Side-chain swaps in a minibinder against a DNA alkylation repair enzyme

The target is a DNA alkylation repair enzyme from Hyphomicrobiales.

Target sequence: MPALDLWTSGIREARLLAAFTADPKALTLAEARQWANACNSWEVVDTVADLFVAARLEQVLIPEFAADEREFVRRLAFAMIATAAVHLKKEPDSTLLAWLPLIETHAADERNFVKKSVNWALRQIGKRSPACHGPALALAQKLAASTDRTARWTGKDALRELTNGKVRERLGLPA

Starting binder sequence: GDEELVIKLAALVLKNRFDTTEEAKQEVKDEHEKLRKMIKGDAGKELADRVYKNYLRRYELMKDNH

Predicted complex (target, then binder):
């Protein structure tokens, strides 16, 4: 079944099916950009984020999509970061930590689907490993002290999760 | 045919895409095993396996977010 044909229909469920059946080894940057440009729901965004990370396009696409002003395209960047933090288990922690500046840069974006994905990306980096936890927590603390209400919301929510006893225990961190 | 079986698995995956219970995971696992046995061609089996792998990736991500 050709994933591109399902994608072009525009129907959300067909686009979700396209993303689930697409071969990540065959996905090109040009196709990924075409799909990103057409995203119009958070469910489609989060599904194609996983496909793009499975295709290992994240290093090129994350900074490109974060810089895009369209709400769902910018969400896609941060959904890709969250996905990478969970699924790219062989990547060094430095790969994930290098994305914290993008989180900080866009933490004041008040749009609902962006702010939730920025928060999600920060929390997932912080839960990835003990080495990622410290810098992610420091950023959460900085954002929680921000004068910008959206950045402050993200910082406080991430701080609460990253200081949660279950998270610290899972990571082997002191109580 | 094989295509309809892959679509049937994908429909179950979509239905359960936010369900982080072990029951939902087992239901998808059982359906994948059942439908895979019914699929005749290697291409169809590969697609079913890809749909299932993508489900497991989503499940891990969603369960970890809780």
């Amino acid at each position: 079944m050709p994933a591109l044909d399902l994608w072009t229909s525009g129907i959300r469920e067909a686009r979700l099916l396209a993303a689930f059946t697409a071969d990540p080894k065959a996905l090109t940057l040009a196709e990924a950009r075409q799909w990103a440009n057409a995203c119009n729901s958070w469910e489609v965004v989060d599904t194609v984020a996983d496909l793009f990370v499975a295709a290992r396009l994240e290093q090129v696409l994350i900074p490109e999509f974060a810089a895009d002003e369209r709400e769902f395209v910018r969400r896609l960047a941060f959904a890709m970061i969250a996905t990478a933090a969970v699924h790219l288990k062989k990547e060094p922690d430095s790969t994930l930590l290098a994305w914290l500046p993008l989180i900080e840069t866009h933490a004041a974006d008040e749009r609902n689907f962006v702010k939730k994905s920025v928060n999600w990306a920060l929390r997932q980096i912080g839960k990835r490993s003990p080495a990622c936890h410290g810098p992610a927590l420091a950023l959460a603390q900085k954002l929680a002290a921000s004068t910008d209400r959206t950045a402050r919301w993200t910082g406080k929510d991430a701080l609460r999760e990253l200081t949660n006893g279950k998270v610290r225990e899972r990571l082997g961190l002191p109580a | 045919g094989d295509e309809e079986l892959v679509i049937k698995l994908a429909a179950l995956v979509l239905k359960n895409r936010f369900d982080t219970t072990e029951e939902a995971k087992q239901e998808v696992k059982d359906e994948h095993e059942k439908l895979r046995k019914m699929i005749k061609g290697d291409a169809g089996k590969e697609l079913a396996d890809r749909v299932y792998k993508n489900y497991l990736r989503r499940y891990e991500l969603m369960k970890d977010n809780h």

All structures and binding outcomes here are computer predictions, not measurements.

The first variant makes three swaps in the starting design, our initial baseline: R57→H, L61→H and N65→E. Binder R57 forms a salt bridge with target D50, L61 rests against target V86 and W120, and N65 hydrogen-bonds to target R123. What follows for predicted binding is severe impairment. No reliable pose emerges, but losing a charge pair and a hydrophobic contact together is a plausible cause.

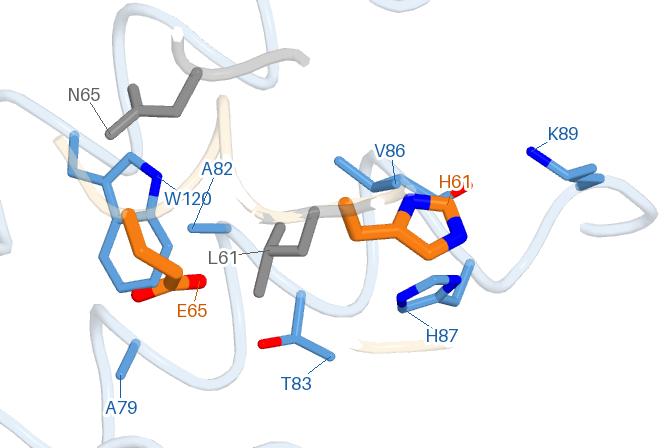
L61→H and N65→E, overlaid on the baseline pose near target V86 and W120, with old side chains gray, new ones orange and target residues blue. Each close-up shows one of several predicted models, with close polar atoms joined by dashes; some don't hold up in repeat predictions, and the text doesn't count them.

The next variant pairs R50→Q with N65→G. Binder R50 bonds to the backbone of target T21 and forms a salt bridge with target D23, while N65 meets target W120 and R123. The predicted effect on binding is unfavorable. The binder cannot be placed with confidence, and either swap could be responsible.

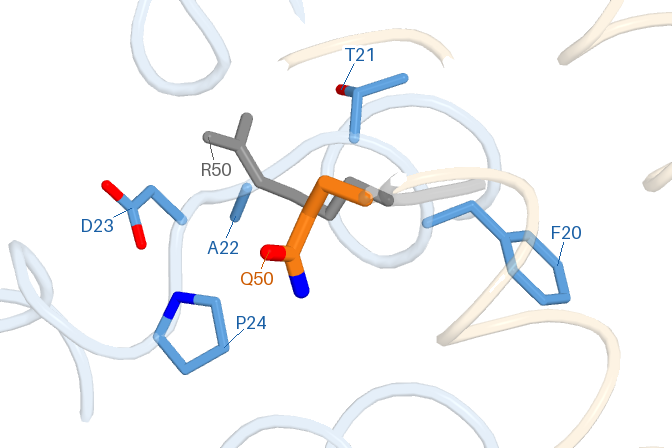
R50→Q beside target T21, A22 and D23.

R50→Q is then made alone, removing the charge that pairs with target D23. Predicted recognition of the target is poorer. The pose is again uncertain, but this baseline appears to rely on the arginine's contacts.

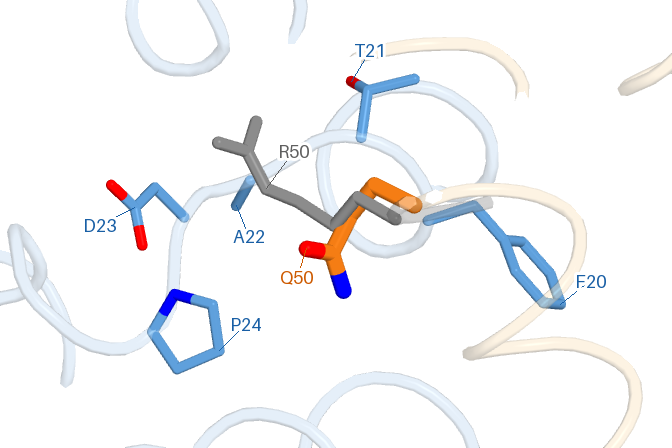
R50→Q and the target stretch from F20 to P24.

Another variant combines R50→V, E60→F and D64→N, whose original residues form salt bridges with target D23, K89 and R170, respectively. It is predicted to bind far less strongly than the baseline. There is no dependable pose, though the removal of these charge pairs may explain the drop.

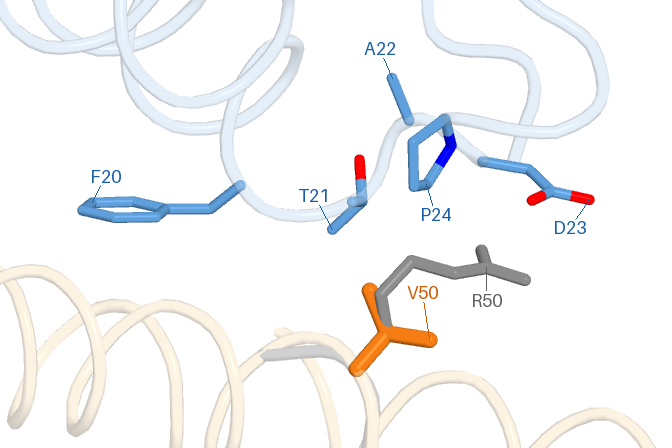
R50→V, overlaid on the baseline pose near target T21 and D23.

Next come R17→H, R57→Q and R58→K. Binder R17 pairs with target E43, R57 pairs with target D50, and R58 hydrogen-bonds to target T47. Against the baseline, this variant loses heavily on predicted affinity. Its contacts are unresolved, but less positive charge may suit these acidic partners poorly.

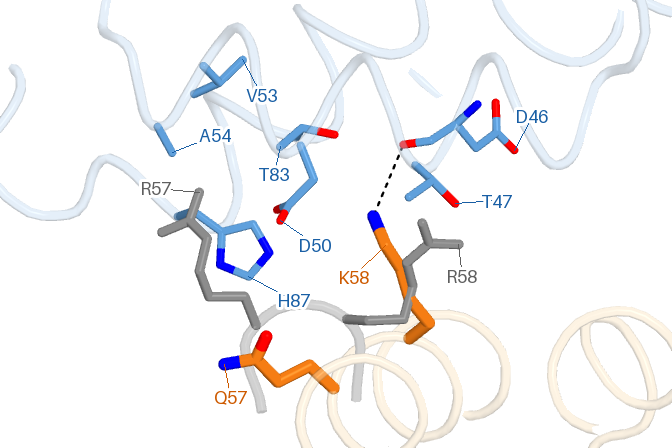
R57→Q and R58→K near target T47, D50 and H87.

The binder is now changed by N54→Y and R57→H. N54 hydrogen-bonds to the backbone of target F20, and R57 lies against target D50 and H87. The result for modelled binding is a large impairment. Without a trustworthy pose, crowding by tyrosine and loss of the salt bridge are both only possibilities.

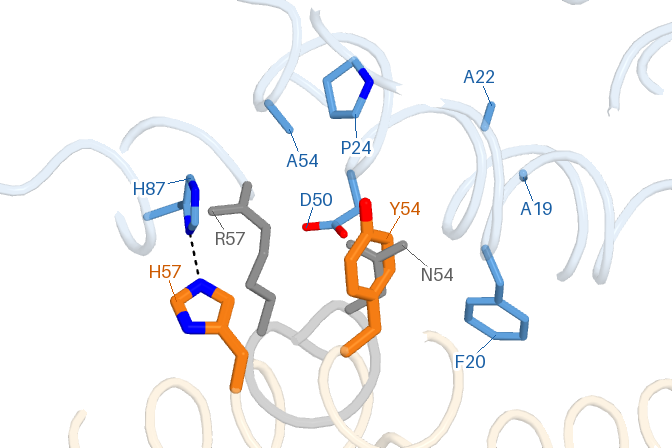
N54→Y and R57→H near target F20, D50 and H87.

V13→T alters a residue in the binder's first helix that sits against target F20. The prediction is favorable, and this variant becomes the baseline. Threonine, similar in size but more polar, only grazes F20. Binder R17 and F18 also lose contacts with target E43, and R58 loses its bond to target T47, so the contacts do not explain the gain.

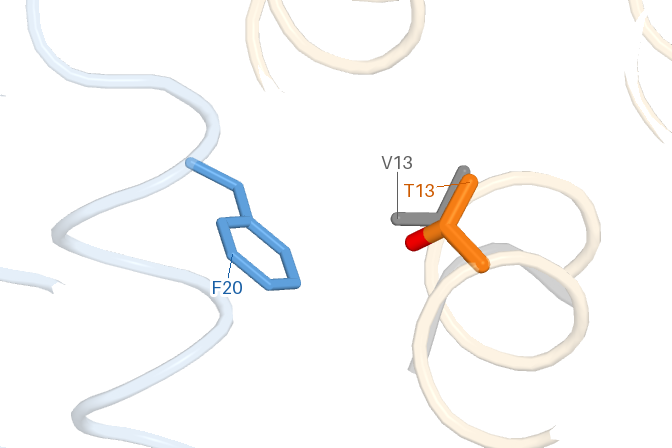
V13→T beside target F20.

The following variant carries L14→F and E60→H. Binder L14 touches target L16 and F20, while E60 touches target V86 and H87 and pairs with K89. Predicted recognition is about the same, and the baseline stays. F14 meets target L16 and E43, binder A10 picks up target F20, and H60 makes only faint contact. Gains and losses may cancel.

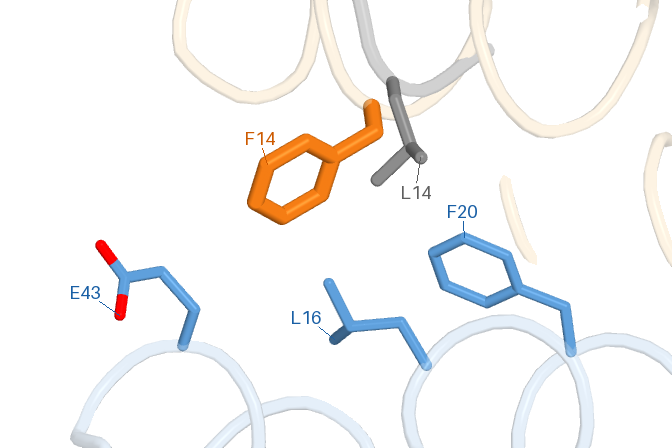
L14→F among target L16, F20 and E43.

L14→M and D64→A are tried together. The leucine lies against target L16 and F20, and the aspartate pairs with target R170. In the model, this variant seems to bind more strongly than the baseline, and both swaps are kept. M14 retains the leucine's partners, while A64 trades the salt bridge for contact with target V86 and keeps a backbone bond to target K127. Binder N54 loses its bond to target F20. Better nonpolar fit at either swapped site could account for the gain.

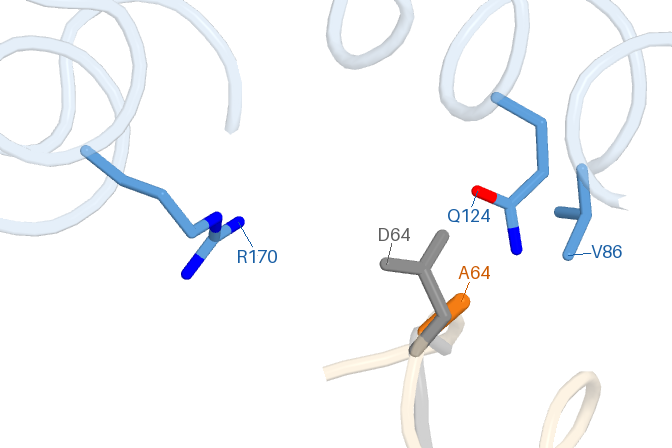
D64→A near target V86, Q124 and R170.

R58→F replaces an arginine in the third helix that now only brushes target E43, D46 and T47. Against the baseline, the variant wins on predicted affinity and is carried forward. The ring settles against target F20, D46, T47 and D50, and binder M14 and R17 gain hydrophobic neighbors. This packing apparently outweighs the loss of binder E60's contacts, including its salt bridge.

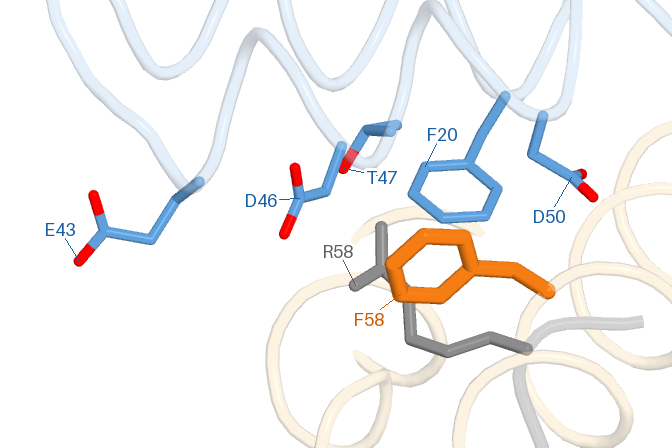
R58→F among target F20, D46, T47 and D50.

The binder is next changed by R50→D, at the arginine that engages target T21, A22 and D23. What follows is a sharp impairment of predicted binding. No pose is reliable, but aspartate would probably repel target D23.

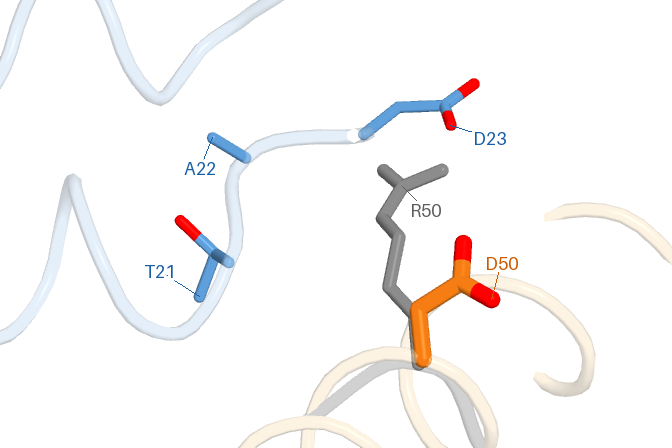
R50→D beside target T21, A22 and D23.

L47→Q and R57→Y both fall in the third helix. Binder L47 scarcely reaches target T21, whereas R57 contacts target D50, A54 and H87. The computed effect on binding is strongly unfavorable. Q47 remains peripheral, and Y57 keeps the same neighbors but cannot form the salt bridge to D50. That loss is the likeliest cause, although the swaps are not separated and binder N65 also loses its bond to target R123.

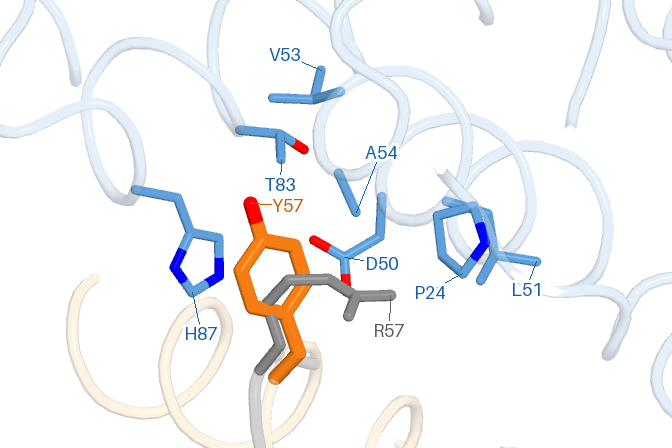
R57→Y near target D50, A54 and H87.

F58→Y adds a hydroxyl to the ring lying against target F20, D46, T47 and D50. Predicted recognition is much poorer. Tyrosine keeps F20 and D50 but loses D46 and T47, suggesting that the hydroxyl does not fit and displaces the ring.

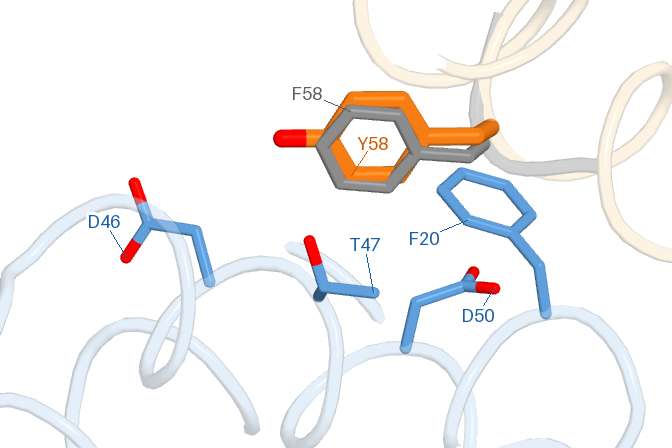
F58→Y among target F20, D46, T47 and D50.

Another variant joins R17→A, R50→Q and N65→G. Binder R17 now rests on target L16 and F20, R50 pairs with target D23, and N65 bonds to target W120 and R123. It seems from the prediction to bind more strongly, and becomes the baseline. A17 still touches target F20, and Q50 target D23. The G65 backbone bonds to target W120 and Q124, while binder H66 gains target W42, D46 and W120, perhaps because glycine lets the tail turn. R50→Q with N65→G was unfavorable earlier, so the difference presumably lies in R17→A, the swaps kept since then, or both.

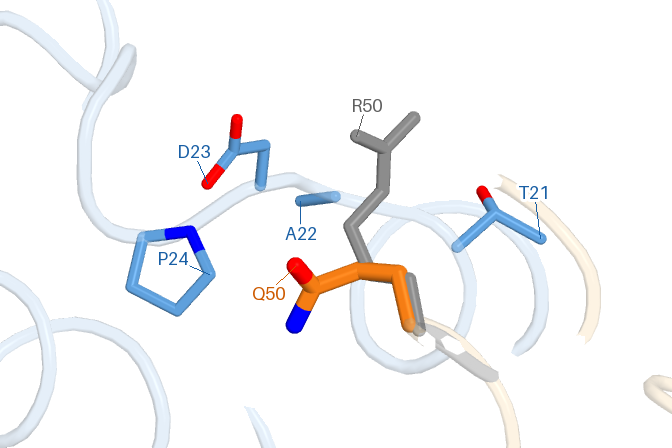
R50→Q near target T21, D23 and P24.

F58→V puts a small branched side chain in place of the ring that contacts target F20, D46, T47 and D50. Against the baseline, it loses badly on predicted affinity. Valine no longer reaches D46, and binder M62 and G65 lose their hold on target W120. It is probably too small to fill the site.

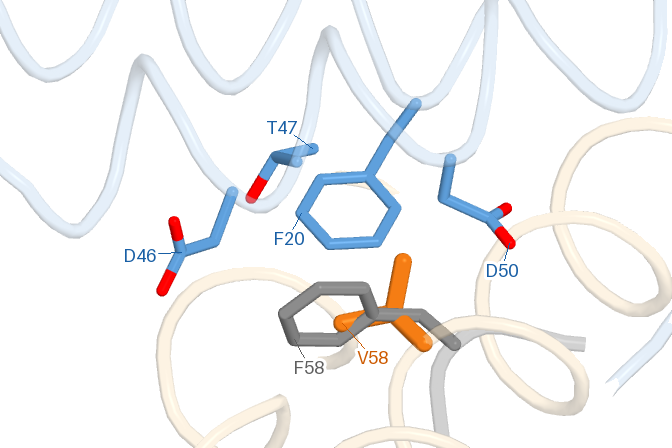
F58→V among target F20, D46, T47 and D50.

The best design carries V13→T, L14→M, R17→A, R50→Q, R58→F, D64→A and N65→G, and is predicted to bind far better than the start.

Final binder sequence: GDEELVIKLAALTMKNAFDTTEEAKQEVKDEHEKLRKMIKGDAGKELADQVYKNYLRFYELMKAGH

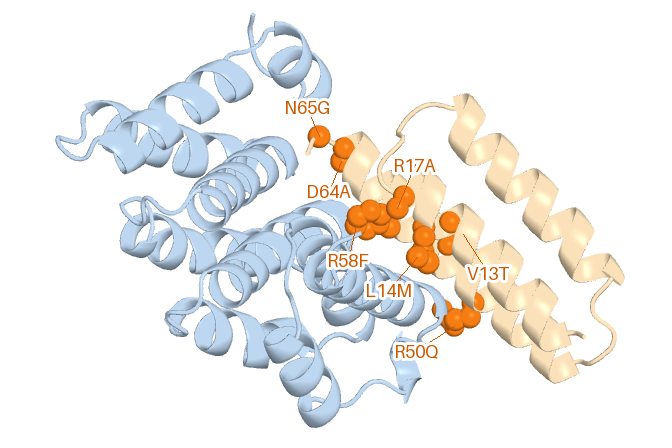
The final complex, with the target pale blue, the binder pale orange and side chains that differ from the start as orange spheres.

For this target, the predictions favor a third helix with arginine at 57 to pair with target D50, phenylalanine at 58 to fill the space by target F20 and T47, and leucine at 61 against target V86 and W120. In the first helix they favor threonine at 13, for unclear reasons. Methionine at 14 and alanine at 17 cover target F20, while alanine at 64 and glycine at 65 accompany a tail that lies against target W120. The choices at 14, 17, 57, 61, 64 and 65 rest on combined swaps.

The predictions disfavor tyrosine or valine at binder position 58, aspartate at 50, and every tested combination that removes R57. Glutamine at 50 is costly in the starting design and is favored only as part of the final combination.